Substitutions in a minibinder against a DUF5518 domain-containing protein

The target is a DUF5518 domain-containing protein from unclassified Halobacteriales.

Target sequence: MIDRNAVLVGTVLEIELCVTAGGVSTEFVRDVPWFGAIALTSFGLFGGGVAGGLVGGSRRTQAIHGGLAGTVGGFVFATWLYYTLVANVYLGAFYGLAYAIATVGIPPAFAAQYNALLPIAFGVGAVSLYAVEGAVAGALVPPEWITPPPFYPS

Starting binder sequence: DKKEELEFFIDIHATALYYLILFFLGFALIEAYLNGDITEEEAKKKFKEGKKELIEILEEVVKELKEKL

Predicted complex (target, then binder):
Amino acid sequence: MIDRNAVLVGTVLEIELCVTAGGVSTEFVRDVPWFGAIALTSFGLFGGGVAGGLVGGSRRTQAIHGGLAGTVGGFVFATWLYYTLVANVYLGAFYGLAYAIATVGIPPAFAAQYNALLPIAFGVGAVSLYAVEGAVAGALVPPEWITPPPFYPS
Amino acid sequence: DKKEELEFFIDIHATALYYLILFFLGFALIEAYLNGDITEEEAKKKFKEGKKELIEILEEVVKELKEKL
């Protein structure tokens, strides 16, 4: 019993947030790189919360829809992160996230041995992060906070 | 039918845009409150009024887009 419309809205919201974050001046983000990392890694909460709030019902139903929105939007985020890491294309907030990843200090020998797999691992982590964030936010959001606008299809 | 699919597309994206704009409006009002520029009551009133205005604007945009289908 999946409310497709709620999941789609949450997913599109996450995509819009990522696109907006990628459009922020990279020069600005270089001064505050961790802000970009925190923002990008948090967008699963917003999309998942909106999806959960729009579907309503039991907390479990809300969590499932939040997690689905987080998973789908997370795939888009992970694809973008993958290209950031592989092609070295640092746009806006994605520069800050790449900076944060570099600061973690992955051992050079390990990174050299698993060079091709690390961006994939971070992509899988990104999808998982958004899915978990979406499920948690979906489960916790009071549905009365998310009042659908009149043009929301129902 | 393609017209029905495009109307659905418009509705979904307008709904997502509504929440995106409310997110930024909420952030701006919280910042103004923390800076001491407005009271909590003023922030709540401005958010409620802004939400109503946003719905009116987006309803008109959605209507105009659907008329062009």

All structures and binding effects described here are computed estimates that only experiments could confirm.

The first mutant combined Phe8→Tyr and His13→Lys in the binder's first helix, and was predicted to boost binding. Tyr8 gave up the phenylalanine's contact with target Arg4, but stayed against Asn5, Leu8 and Pro153 and added a hydrogen bond to Asn5. Where His13 had rested on target Val12, Lys13 formed a salt bridge with Glu16. Either new polar interaction could explain the gain, and this mutant became the template.

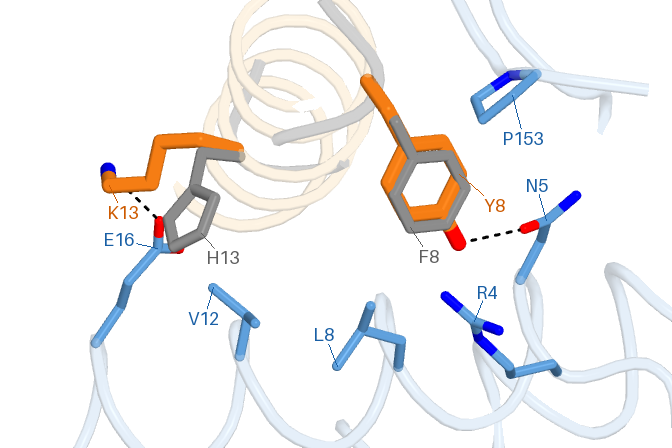
Phe8→Tyr and His13→Lys with target Arg4, Asn5, Leu8, Val12, Glu16 and Pro153, showing old side chains in gray, new ones in orange and target residues in blue. Dashes in these pictures mark polar contacts in a single prediction; the description keeps to bonds found in a majority of the models.

With Thr15→Ile and Leu20→Ile, computed binding went down sharply. Ile15 kept the threonine's contacts with target Val9, Pro149 and Tyr152 and added Phe151, while Ile20 held target Leu13 and Glu16 but lost Leu17. Elsewhere, binder Ile12 shifted from Asn5 and Pro153 toward Val12, and binder Tyr18 left Phe151. The extra bulk at 15 or the altered branching at 20 may have disturbed how the helix sat.

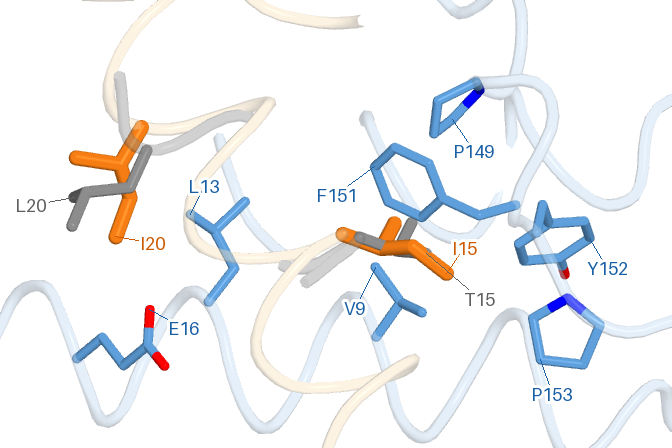
Thr15→Ile and Leu20→Ile with target Val9, Leu13, Glu16, Pro149, Phe151 and Tyr152.

Glu5→Asp together with Leu20→Phe was predicted to be tolerated. Binder position 5 had no lasting contact with the target in either form. Phe20 retained the leucine's partners and reached target Thr20, and binder Phe24 gained Leu17, but binder Tyr19 lost Leu13. There appeared to be room for a ring, without a net benefit, so the template was kept.

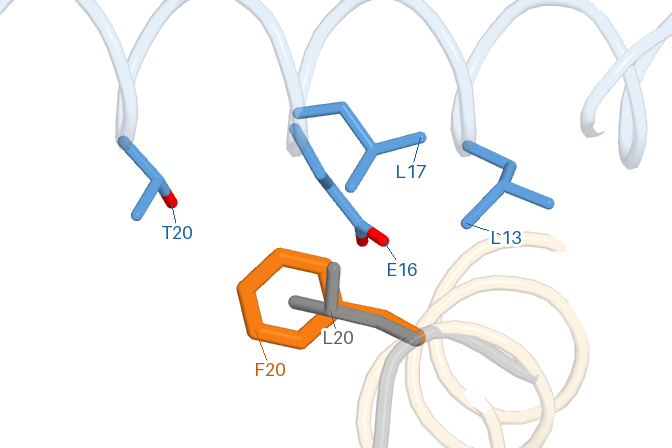
Leu20→Phe with target Leu13, Glu16, Leu17 and Thr20.

The mutant carrying Asp11→Gln and Val62→Ile left computed binding about level. Gln11 lay against target Pro153 as the aspartate had, suggesting that this contact did not need a charge. On the second helix, the larger Ile62 met target Phe151, which valine had only grazed. Neither substitution was carried forward.

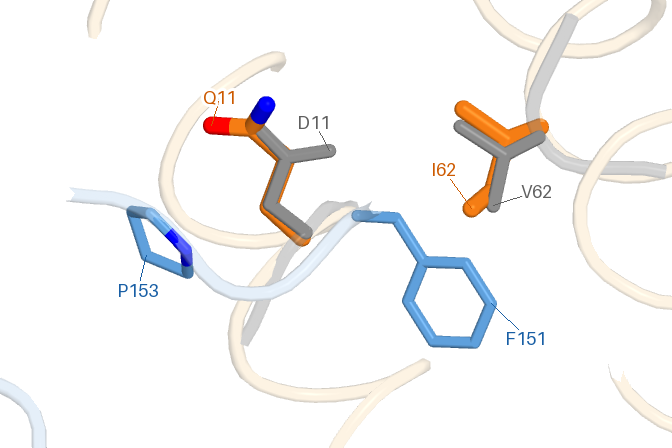
Asp11→Gln and Val62→Ile with target Phe151 and Pro153.

Tyr8→Lys with Ile12→Thr was predicted to be severely damaging. Lys8 lost the hydrogen bond to target Asn5, which it now only brushed, and came away from Leu8 and Pro153. The smaller, more polar Thr12 kept target Leu8 and Val9 but lost Asn5 and Pro153. Loosening two neighbouring turns of the helix from the same patch probably accounted for the drop.

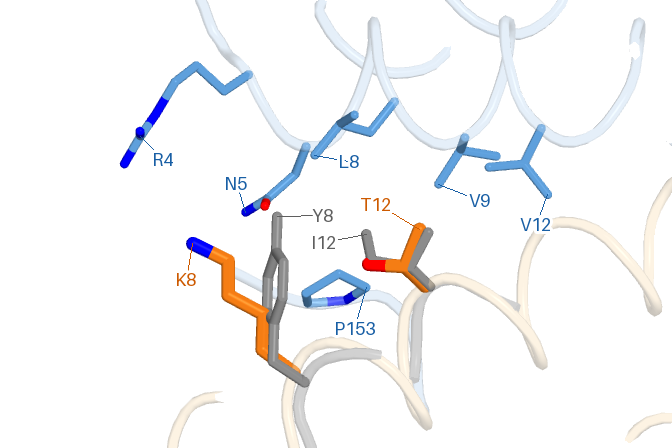
Tyr8→Lys and Ile12→Thr with target Arg4, Asn5, Leu8, Val9, Val12 and Pro153.

Next came Asp1→Ser and Leu17→Thr, a pair expected to help. The binder's first residue stayed clear of the target before and after. Leu17 had made only glancing contact with target Glu16, whereas Thr17 hydrogen-bonded to it, with a backbone hydrogen bond as well. A small hydroxyl side chain suits a carboxylate better than a hydrocarbon does, making Thr17 the likelier contributor, although it was not tested alone. Both substitutions entered the template.

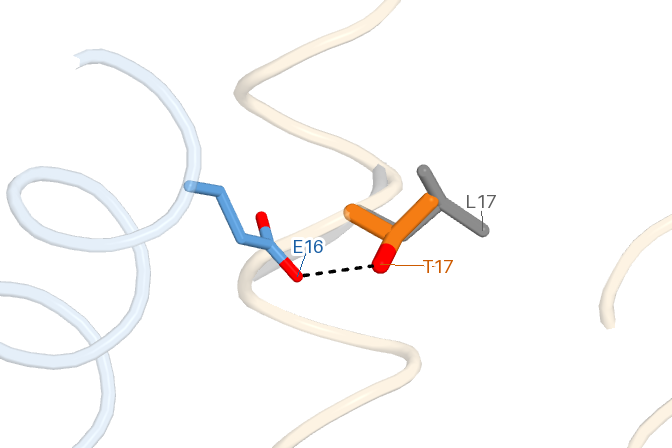
Leu17→Thr with target Glu16.

Combining Phe9→Ala, Leu20→Phe and Lys51→Arg made little difference to predicted binding. Binder position 9 remained outside the interface, Phe20 again reached target Thr20, and Arg51 found target Thr147, which lysine had not engaged. Meanwhile, binder Thr17 lost the backbone hydrogen bond to Glu16, and binder Phe24 traded Thr20 for Leu17. Gains and losses may have cancelled, and the template stood.

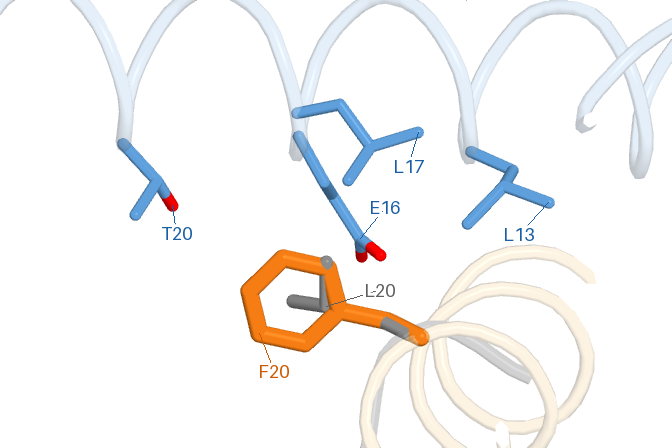
Leu20→Phe with target Leu13, Glu16, Leu17 and Thr20.

Ile12→Leu and Ala16→Met were together predicted to diminish binding greatly. Leu12 kept only target Leu8, losing Asn5, Val9 and Pro153. Ala16 had sat against target Val12 and Leu13, while the longer methionine left Leu13 and extended to Leu8 and Val9, both partners of the original Ile12. Binder Tyr8, Lys13 and Thr17 also lost contacts, suggesting that the pair unsettled a closely fitted stretch of helix.

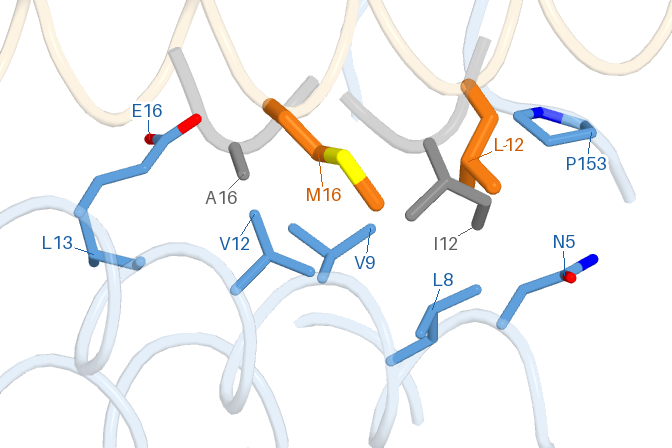
Ile12→Leu and Ala16→Met with target Asn5, Leu8, Val9, Val12, Leu13, Glu16 and Pro153.

Computed binding went down for Tyr19→Pro with Glu59→Asp. Tyr19 had nestled among target Val9, Leu13, Val50, Leu54, Ile146 and Pro149 and hydrogen-bonded to the backbone of Thr147. Proline, which also tends to distort helices, reached only Val50. The shorter Asp59 lost target Pro150 and scarcely reached Phe151. Vacating the tyrosine's site seemed the larger loss, but both substitutions could have contributed.

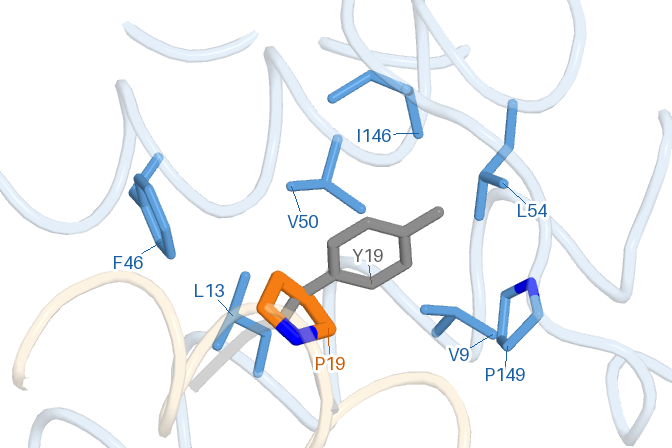
Tyr19→Pro with target Val9, Leu13, Phe46, Val50, Leu54, Ile146 and Pro149.

Asp11→Glu paired with Ala16→Leu was expected to hurt. Glu11 preserved the contact with target Pro153, and Leu16 added Val9 to the alanine's Val12 and Leu13. However, binder Ile12 lost Val9 and Asn5, and binder Tyr8 lost Leu8. New contacts from binder Phe24, Phe27 and Val62 evidently did not compensate. Like methionine, leucine at 16 appeared to compete with position 12 for the same surface.

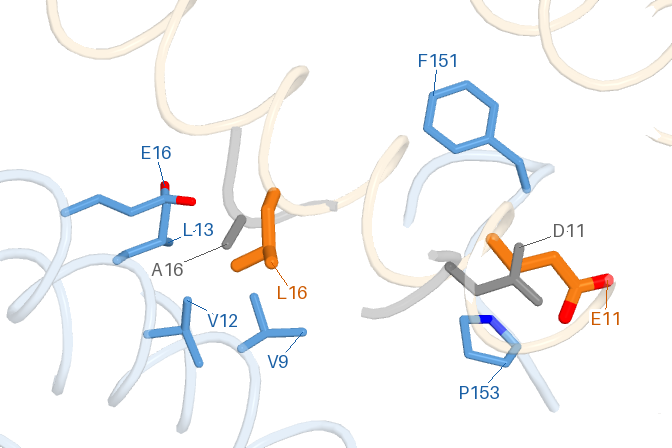
Ala16→Leu and Asp11→Glu with target Val9, Val12, Leu13, Glu16, Phe151 and Pro153.

A mutant with Ile12→Leu and Tyr19→Leu was predicted to be damaging. Leu12 held target Leu8 and Pro153 but lost Asn5 and Val9. Leu19 touched only target Val50 and had no hydroxyl to offer the Thr147 backbone. Since leucine suits a helix well, the result hinted that the tyrosine's reach and hydrogen bond mattered in themselves, though the change at 12 clouded that reading.

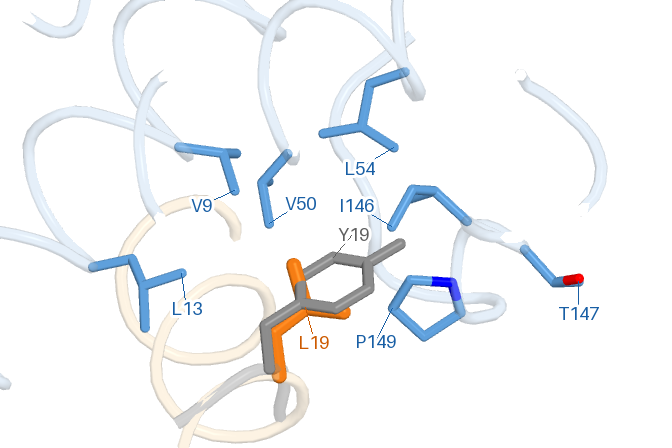
Tyr19→Leu with target Val9, Leu13, Val50, Leu54, Ile146, Thr147 and Pro149.

For Asp11→Ile with Ala16→Phe, computed binding went down steeply. Ile11 still met target Pro153, but binder Tyr8 and Ile12 both lost it. Phe16 kept the alanine's Val12 and Leu13 and spread onto target Glu16, against which binder Lys13 no longer rested. Every mutant with a larger residue at 16 had fared worse, pointing to limited space there, although each also carried a second substitution.

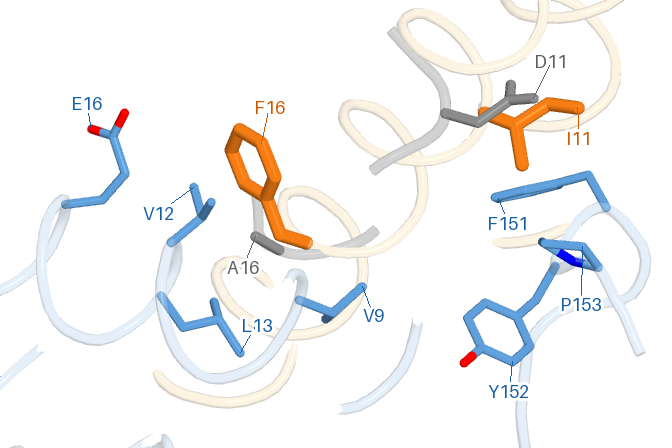
Ala16→Phe and Asp11→Ile with target Val9, Val12, Leu13, Glu16, Phe151, Tyr152 and Pro153.

Tyr8→Asn and Glu59→Gln were predicted to be tolerated. Asn8 lost the ring's contact with target Leu8 but kept Pro153 and the hydrogen bond to Asn5. Gln59, similar in length to glutamate, stayed against target Pro150 and Phe151. Neither the ring at 8 nor the charge at 59 seemed essential, and the template was unchanged.

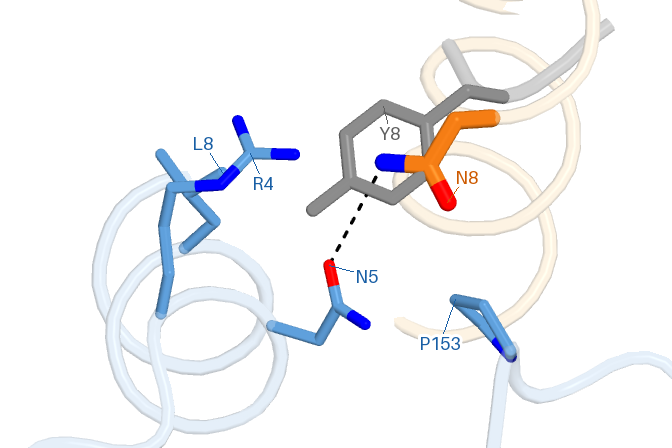
Tyr8→Asn with target Arg4, Asn5, Leu8 and Pro153.

Introducing Tyr8→Gln with Tyr18→His was expected neither to help nor to hurt. Gln8 shed the tyrosine's nonpolar contacts and retained only the hydrogen bond to target Asn5, suggesting that this bond was the position's main contribution. His18 offered target Pro149 and Phe151 a flat ring, much as tyrosine had. The mutant was not adopted.

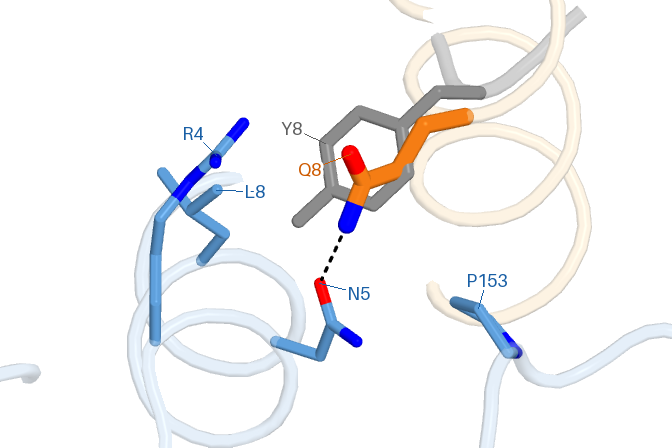
Tyr8→Gln with target Arg4, Asn5, Leu8 and Pro153.

The combination of Leu20→Ile and Phe23→Pro was predicted to diminish binding. This time Ile20 kept all of the leucine's partners. Phe23 had lain against target Leu17 and Phe46, whereas Pro23 made no stable contact. Binder Phe24 also lost Thr20, and binder Thr17 lost the backbone hydrogen bond to Glu16. Lost hydrophobic contact or a proline-distorted helix could explain the decline, though Ile20 could not be ruled out.

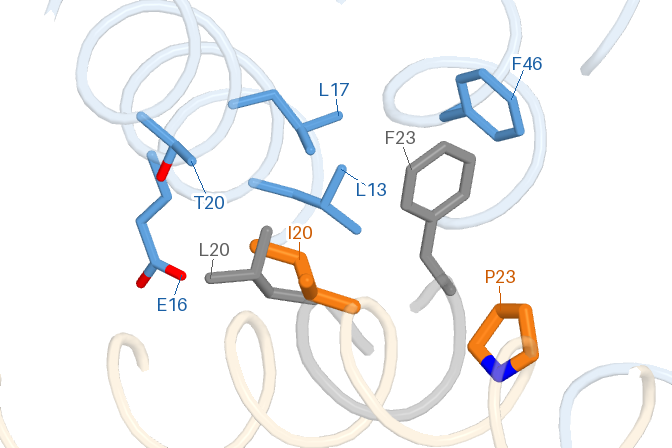
Leu20→Ile and Phe23→Pro with target Leu13, Glu16, Leu17, Thr20 and Phe46.

Computed binding held roughly steady with Tyr8→Trp and Ile55→Leu. Tryptophan, another hydrogen-bond donor, preserved the bond to target Asn5 and the contacts with Leu8 and Pro153. Leu55 exchanged the isoleucine's target Pro150 for Pro149 and Phe151, while binder Tyr18 lost Phe151. Contacts along this target loop were apparently redistributed without benefit, and the template was retained.

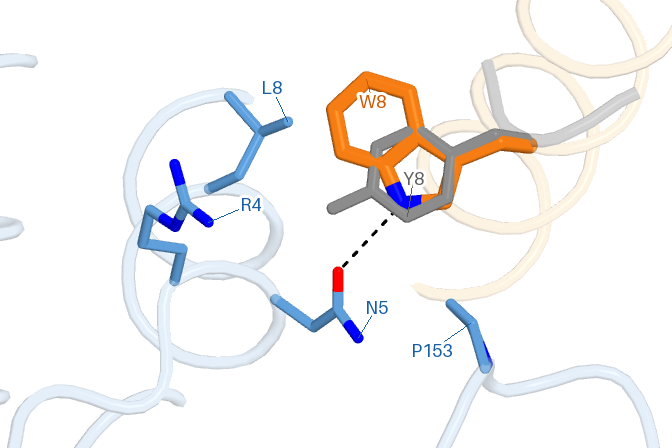
Tyr8→Trp with target Arg4, Asn5, Leu8 and Pro153.

Phe23→Ile, Phe24→Gly and Glu40→Lys were together predicted to be advantageous. Ile23 kept target Phe46 and exchanged Leu17 for Leu13. Gly24 gave up the phenylalanine's contact with target Thr20, and binder position 40 stayed away from the target throughout. Binder Phe27 now met Phe46. Removing two bulky rings may have let this part of the helix settle better, but the contacts did not single out a cause. All three substitutions were kept.

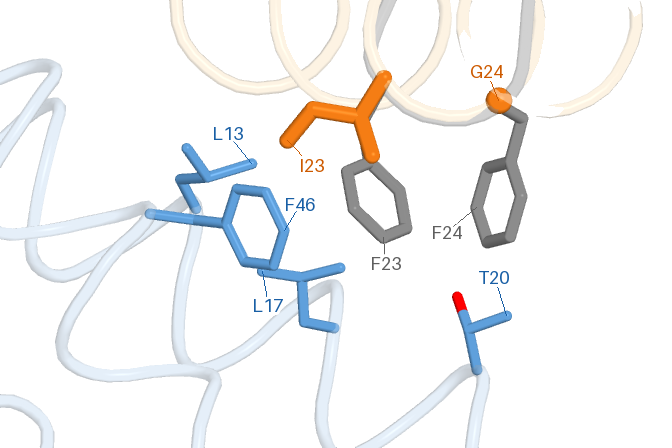
Phe23→Ile and Phe24→Gly with target Leu13, Leu17, Thr20 and Phe46.

That mutant was the best design overall, with a confidently modelled interface and far better predicted binding than the start. It carried Asp1→Ser, Phe8→Tyr, His13→Lys, Leu17→Thr, Phe23→Ile, Phe24→Gly and Glu40→Lys.

Final binder sequence: SKKEELEYFIDIKATATYYLILIGLGFALIEAYLNGDITKEEAKKKFKEGKKELIEILEEVVKELKEKL

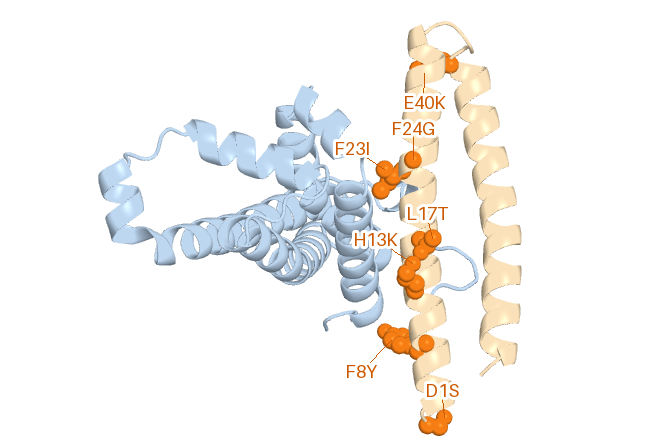
The final complex, with the target in pale blue, the binder in pale orange and side chains that differ from the start as orange spheres.

The predictions favored a closely fitted, largely hydrophobic first helix with polar partners for the target's Asn5 and Glu16. On the binder, that meant Ile12 against target Leu8 and Val9, a small Ala16 against Val12 and Leu13, and Tyr19 filling its hydrophobic site while bonding to the Thr147 backbone. Position 8 accepted Tyr, Asn, Gln or Trp, each hydrogen-bonded to target Asn5, and Lys13 and Thr17 complemented target Glu16. Leu or Phe suited position 20, with hydrophobic residues at 23 and 27 covering target Phe46. The target loop from Pro149 to Pro153 was met by binder Thr15, a ring at 18 and the more adaptable positions 11, 55 and 59.

The predictions disfavored mutants that enlarged Ala16, replaced Ile12 or Tyr19, put proline in the first helix, or placed isoleucine at 15 or 20. Because substitutions were always made in combination, these preferences are inferences, firmest where they recurred, at positions 12, 16 and 19.